The target is an mRNA interferase from Bacillota.

Target sequence: MSDCVMRGDIFYASLNHGIGSEQRGYRPVLIIQNNMGNKFSPTVIVAVITGKVHYKARLPTHCLLNLSPTLSIPSMVLLEQIITIDKRRLKKYAGRISEEEIILINKALSVSLGLEGL

Starting binder sequence: DEDEEIADLMIELDKADDKDDKKEEIKITKKLLKKLKRKIKKNGKDEIIEEDIAYLKTLLSELQ

Modelled complex:
């Protein structure tokens, strides 16, 4: 079993290498990869989380989630900002979203990937 | 331990960035650079740590 890496988990991650300069920094990320991949792959697929909620337009690919006390400020998951990263970049477990929030994430991800109506 | 301290500083840097607190970002970035450079000297080269150091140097330059 991969060490506590499950879809719906939030980790702080190092995004400081050559994967897209707009995604660099130490950031919380949401695990969106299926759990078979989470168990057996050296990589995970994640969506970026931001605390800069007041500066972001409300898009159908953005999910404002209740992540307190997991994250100390209101946070938004950006389902248009998905990346594949090596598991070694995951630095610290930060919590887990609710089952109701997973439903919201699934909707936003479907919009982001053009899967609505399929 | 040293890895836990580094992870905690990474979290605090993210929080400072979320608040646009440039003075705090500078402070934390300097601490992270010192700790990561020491870790490479102690444990040898690590590609992810070297990428972190390069990013933090760039960030510090932009903040100052």
């Amino acid at each position: 079993m991969s060490d506590c890496v499950m879809r719906g988990d939030i980790f702080y991650a190092s995004l400081n290498h050559g994967i897209g300069s707009e995604q660099r920094g130490y950031r919380p990320v949401l695990i969106i990869q299926n759990n078979m991949g989470n168990k057996f792959s050296p990589t995970v697929i994640v969506a970026v989380i931001t605390g800069k909620v007041h500066y972001k337009a409300r898009l159908p690919t953005h999910c404002l989630l209740n992540l307190s006390p997991t994250l100390s400020i209101p946070s938004m998951v950006l389902l248009e900002q998905i990346i594949t990263i090596d598991k070694r970049r995951l630095k610290k477990y930060a919590g887990r979203i609710s089952e109701e929030e997973i439903i919201l994430i699934n909707k936003a991800l479907s919009v982001s990937l053009g899967l609505e109506g399929l | 331990d040293e890895d836990e301290e580094i992870a905690d500083l990474m979290i605090e840097l993210d929080k400072a960035d979320d608040k646009d607190d440039k003075k705090e970002e500078i402070k934390i970035t300097k601490k992270l650079l010192k700790k990561l450079k020491r870790k490479i000297k102690k444990n040898g080269k690590d590609e992810i740590i070297e990428e972190d150091i390069a990013y933090l140097k760039t960030l510090l330059s932009e903040l100052q």

All structures and binding effects here are computed rather than measured, so they may be mistaken.

Is the K15I variant predicted to bind better than the starting design?

No, it is predicted to be comparable, so the starting design remains the baseline, the best design so far. Lys15, on the binder's first helix, only grazes target Ser72, and isoleucine does the same. The position seems too peripheral for this swap of a charged side chain for a hydrophobic one to matter.

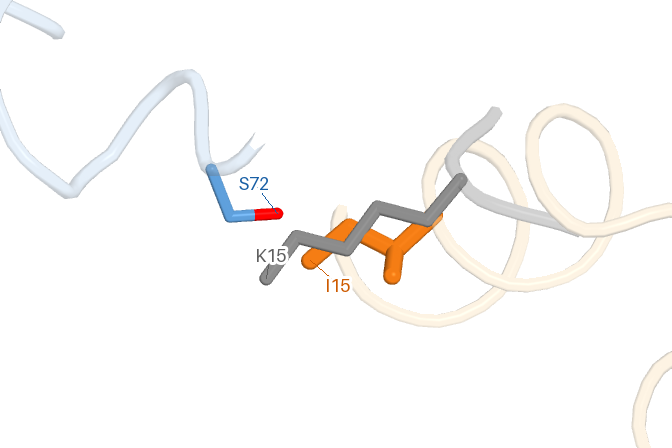
K15I is shown near target Ser72, with the old side chain gray, the new one orange and target residues blue. Dashes in these pictures mark polar contacts in a single prediction; some don't hold up in repeat predictions, and the text doesn't count them.

Does E51W help or harm the binder's predicted binding?

It harms it greatly, and the baseline stays. Glu51, on the binder's third helix, rests against target His17 and forms a salt bridge with target Arg89. With tryptophan there, the binder cannot be placed reliably on the target. Losing the charge pair and adding a bulky ring could both contribute.

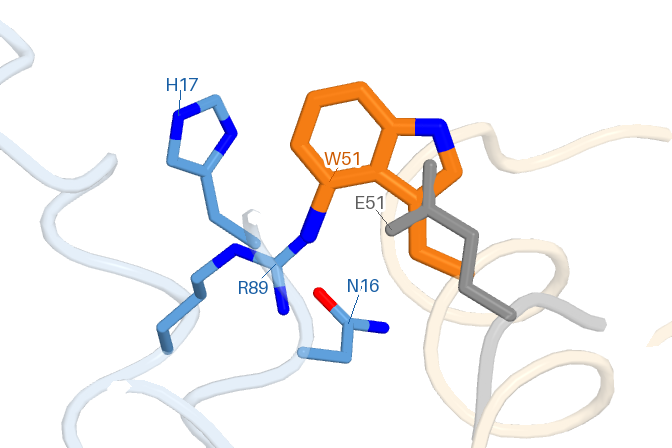
E51W is shown with target Asn16, His17 and Arg89.

Would dropping D52L from the panel mean missing a better predicted binder?

No, drop it; predicted binding declines sharply. Asp52, on the binder's third helix, hydrogen-bonds to target Ser14, Asn16 and Tyr26 and lies against that tyrosine. The leucine variant yields no trustworthy model of the complex, probably because a hydrocarbon side chain cannot satisfy these polar partners.

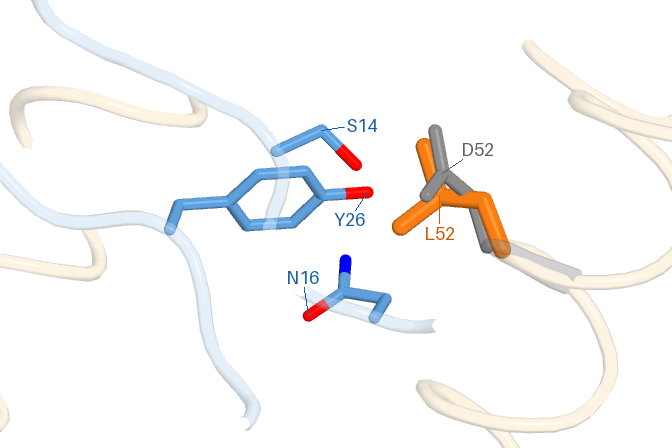
D52L is overlaid on the earlier design's pose, with target Ser14, Asn16 and Tyr26.

How does D52E rate: helpful, harmful or neutral?

It is predicted to help, and the variant becomes the baseline. The binder's new Glu52 keeps the hydrogen bond to target Ser14, gives up those to Asn16 and Tyr26, and sits against Ser14 and Tyr26. It also gains a salt bridge with target Lys91. The extra methylene probably carries the negative charge far enough to reach that lysine.

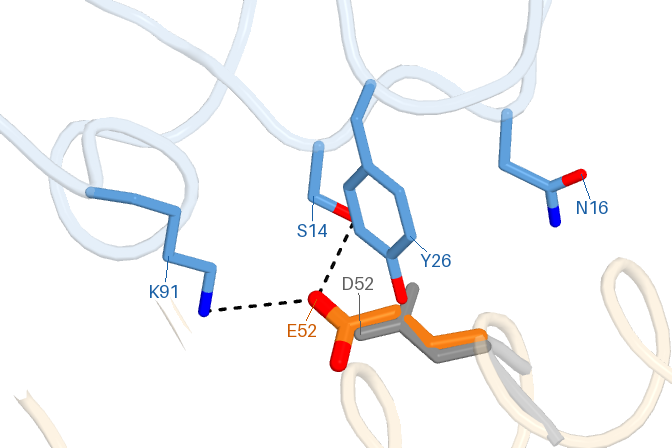
D52E is shown with target Ser14, Asn16, Tyr26 and Lys91.

Is the D18S variant predicted to be the better binder here?

No, it is predicted to be about equal, and the edit is left out. Asp18, on the binder's first helix, leans on target Ile73, whereas serine meets target Gly51 instead. One modest contact appears to replace another, with no salt bridge or hydrogen bond to the target at stake.

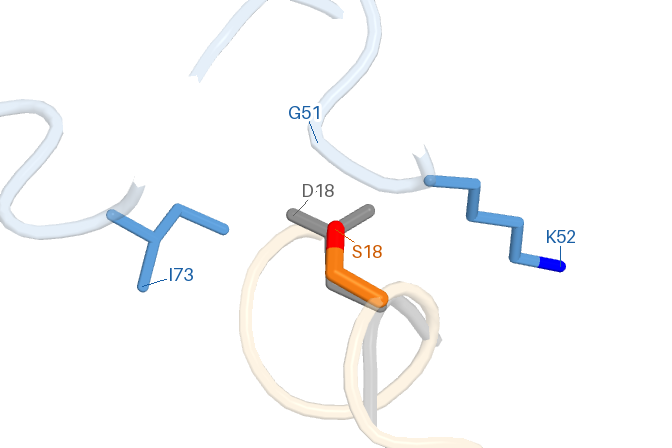
D18S is shown with target Gly51, Lys52 and Ile73.

Put plainly, does I11V help or harm predicted binding?

It helps, and it joins D52E in the baseline. Ile11, on the binder's first helix, nestles against target Tyr12 and Lys92, and valine keeps the same partners, so the contacts do not explain the gain. Possibly the smaller branched side chain fits more comfortably against the target's strands.

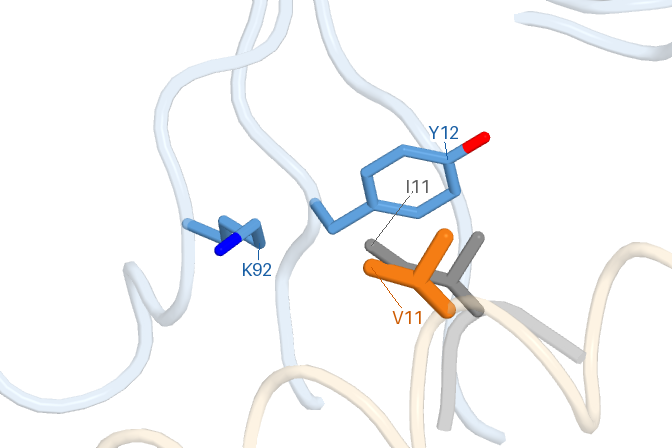
I11V is shown with target Tyr12 and Lys92.

If D14Y were left off the panel, would a better binder be missed?

Yes, keep it; it is predicted to bind better and enters the baseline. Asp14, on the binder's first helix, touches target Tyr12 and forms a salt bridge with Arg27. Tyrosine gives up that bridge but spreads across target Tyr12, Arg27, Pro28 and Ile73 and hydrogen-bonds to the backbone of Gly51. A broad ring with a polar tip seems well suited to this partly hydrophobic patch.

Nearby, binder Asp17 and Asp18 gain hydrogen bonds with target Lys52, both involving backbone atoms, while binder Val11 loses touch with target Lys92.

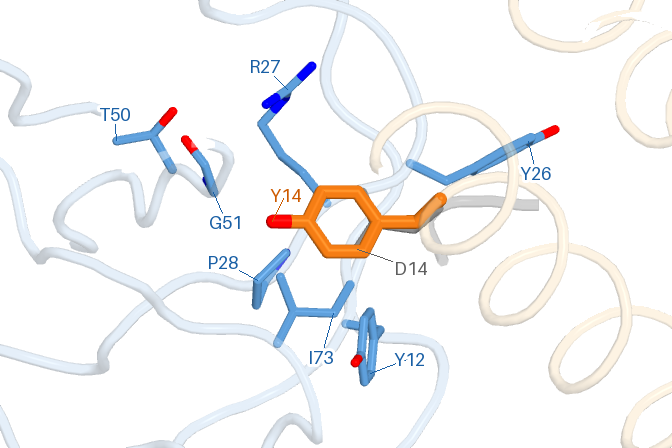
D14Y is shown with target residues including Tyr12, Arg27, Pro28, Gly51 and Ile73.

Is M10D helpful, harmful or neutral?

It is predicted to be very harmful and is not kept. Met10, on the binder's first helix, lies against target Tyr26 and Lys91, while aspartate reaches only Tyr26. Binder Ala7, Leu13 and Glu51 also lose their respective contacts with target Lys91, Tyr26 and Asn16. A likely cost is that a carboxylate, which prefers water, now occupies a partly covered site.

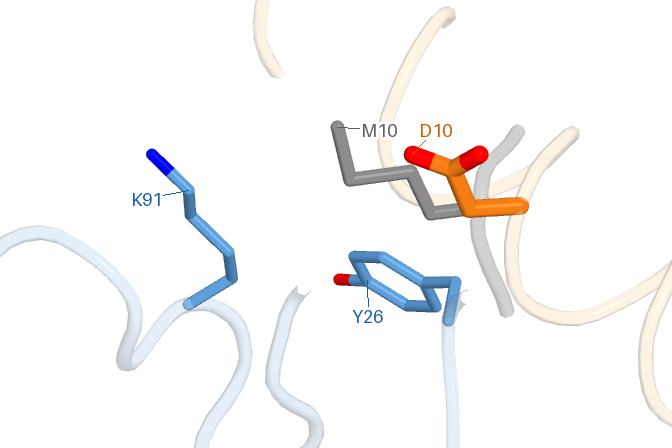
M10D is shown with target Tyr26 and Lys91.

On the current baseline, is the D18S variant predicted to be the better binder?

No, it is predicted to be worse, so the binder keeps Asp18. That aspartate now hydrogen-bonds to the backbone of target Lys52 as well as touching Ile73, whereas serine meets only target Gly51. Binder Asp17 also loses its bond with target Lys52, and binder Ala7 its contact with target Lys91. An edit that was neutral earlier probably costs something now because there are hydrogen bonds to break.

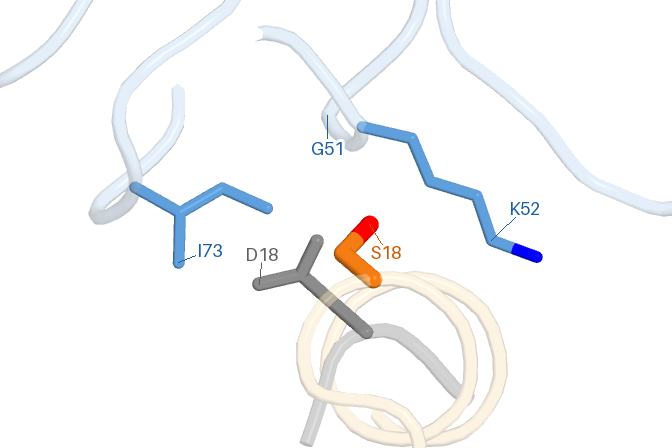
D18S is shown beside target Gly51, Lys52 and Ile73.

Does M10H help or harm predicted binding?

Neither, really, and the binder retains Met10. Histidine stays against target Tyr26 but does not reach Lys91. Binder Ala7 also parts from target Lys91, and binder Leu13 and Glu52 stop pressing on target Tyr26. Since these losses are tolerated with a mostly uncharged ring, aspartate's penalty at this position more likely reflects its charge than lost packing.

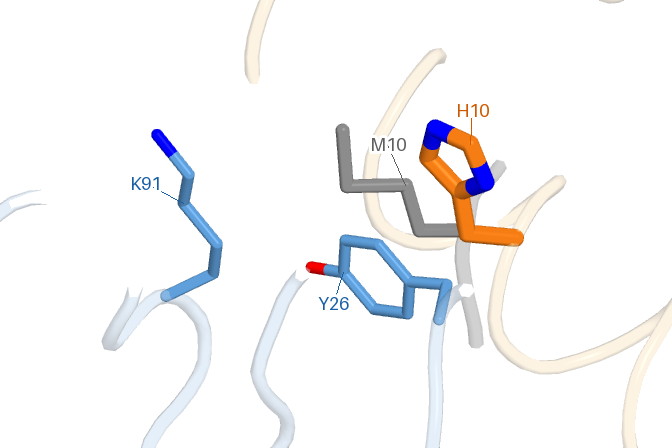
M10H is shown with target Tyr26 and Lys91.

Would discarding L56A mean missing a better binder?

No, it is predicted to bind about the same, and the baseline stands. Leu56, on the binder's third helix, rests on target Tyr26, which alanine scarcely reaches. Meanwhile binder Glu52 gains a backbone hydrogen bond with that tyrosine, and binder Tyr55 settles against it. These neighbors may make up for the missing bulk.

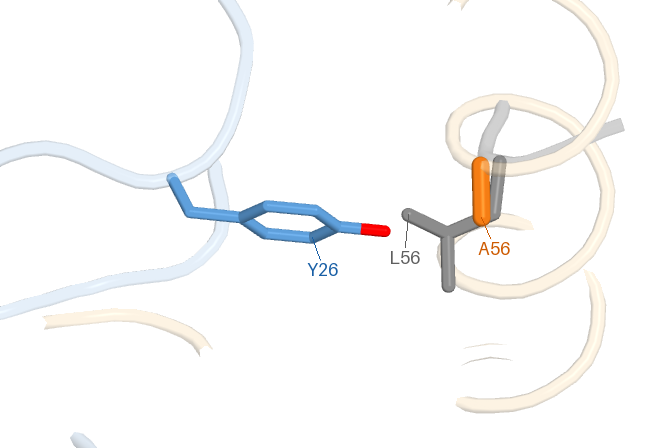
L56A is shown with target Tyr26.

How does M10E rate: helpful, harmful or neutral?

It hurts predicted binding badly and is set aside. Glutamate keeps methionine's contact with target Tyr26 but loses the one with Lys91. Binder Ala7 separates from target Lys91 and binder Asp17 loses its bond with target Lys52, although binder Asp18 picks up target Gly51. With both acids faring poorly and histidine tolerated, negative charge looks like the problem, whatever the side chain's length.

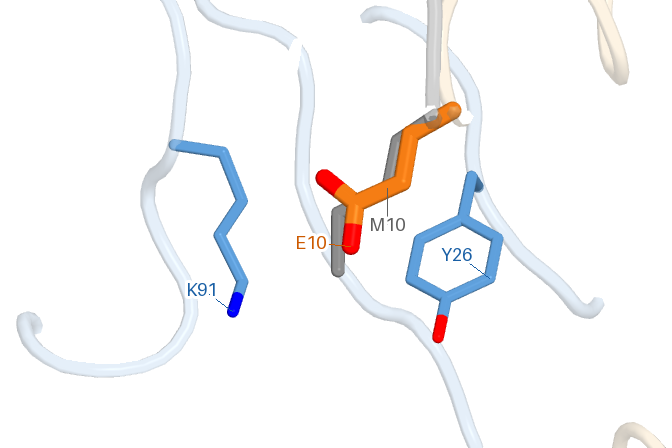
M10E is shown with target Tyr26 and Lys91.

Is the V11M variant predicted to bind better than the baseline?

No, it is predicted to bind worse, and the binder keeps Val11. Both side chains sit against target Tyr12, so the contacts alone give no reason. Valine has now outperformed both isoleucine and methionine, which suggests that this spot suits a compact hydrophobic group.

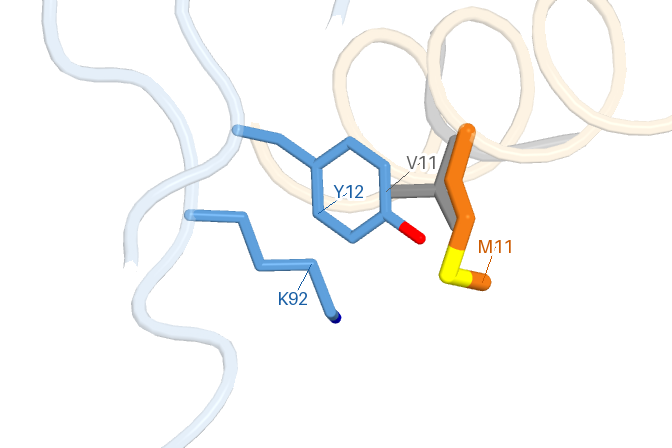
V11M is shown with target Tyr12 and Lys92.

In plain terms, does E51N help or harm predicted binding?

It harms it, and the edit is not carried forward. Binder Glu51 lies against target Asn16 and pairs with the charge of Arg89, while the shorter, neutral asparagine only brushes them. Binder Asp17 and Asp18 also lose their hydrogen bonds with target Lys52. Together with the tryptophan trial, this suggests that the salt bridge helps hold the binder in place.

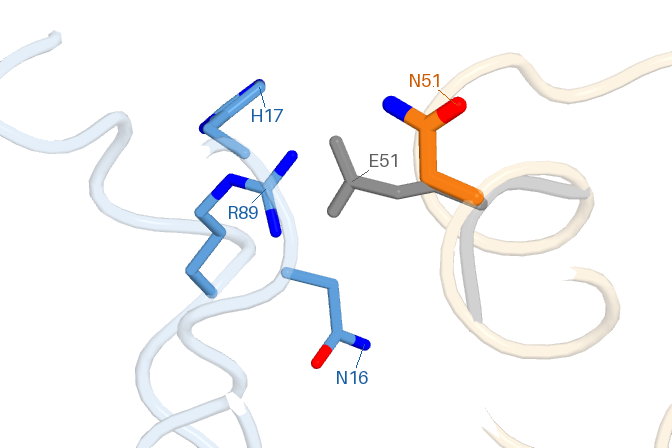
E51N is shown with target Asn16, His17 and Arg89.

If D17E were dropped from the panel, would a better binder be lost?

No, its predicted binding is much the same, so the baseline is unchanged. Asp17, on the binder's first helix, has a backbone hydrogen bond with target Lys52, whereas glutamate makes only glancing contact there. That bond seems to contribute little by itself.

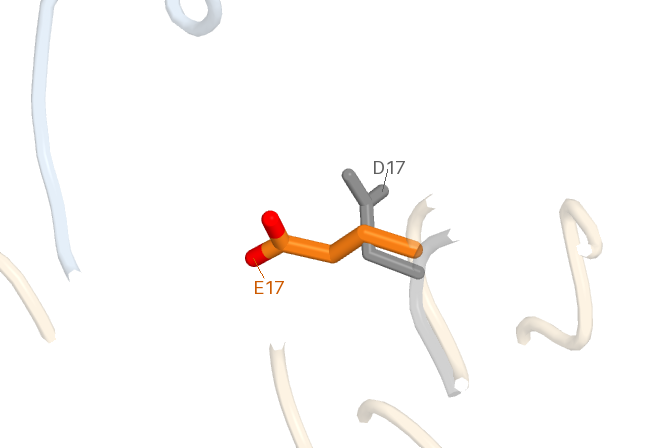
D17E is shown with no target residue close enough to be drawn.

Is E52Q helpful, harmful or neutral?

It is predicted to be severely harmful, and the binder keeps Glu52. Glutamine preserves the hydrogen bond to target Ser14 but loses the salt bridge with Lys91 and the packing against Ser14 and Tyr26. Binder Ala7 and Met10 also come away from target Lys91, and binder Leu13 from target Tyr26. Because glutamine is nearly the same size as glutamate, the missing charge is the likeliest cause.

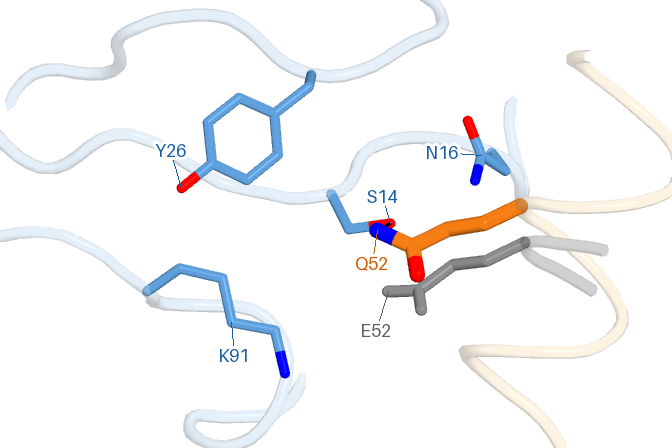
E52Q is shown with target Ser14, Asn16, Tyr26 and Lys91.

The best design overall carries I11V/D14Y/D52E. It is predicted to bind far better than the starting design, and its interface is modelled with confidence.

Final binder sequence: DEDEEIADLMVELYKADDKDDKKEEIKITKKLLKKLKRKIKKNGKDEIIEEEIAYLKTLLSELQ

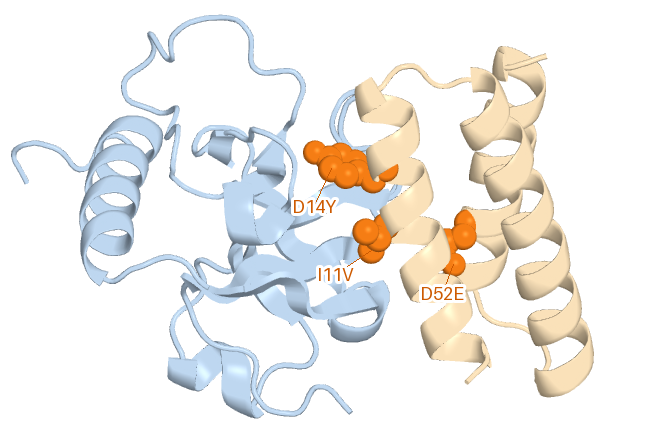
The whole final complex is shown with the target pale blue, the binder pale orange and the side chains that differ from the start as orange spheres.

Against this target, the predictions favor a binder with close packing along its first helix and well-placed acids on its third. On the first helix, they favor tyrosine at position 14 to cover target Tyr12, Arg27, Pro28 and Ile73, and a compact valine at 11 against target Tyr12. Position 10 accepts methionine or histidine beside target Tyr26, and once binder Tyr14 is present, aspartate at 18 is preferred to serine beside the backbone of target Lys52. On the third helix, they favor glutamates at 51 and 52, paired with target Arg89 and Lys91 respectively.

Binder positions 15, 17 and 56 tolerate the edits tried there. The predictions argue against an acid at position 10, a long side chain at 11, and giving up the negative charge at either 51 or 52.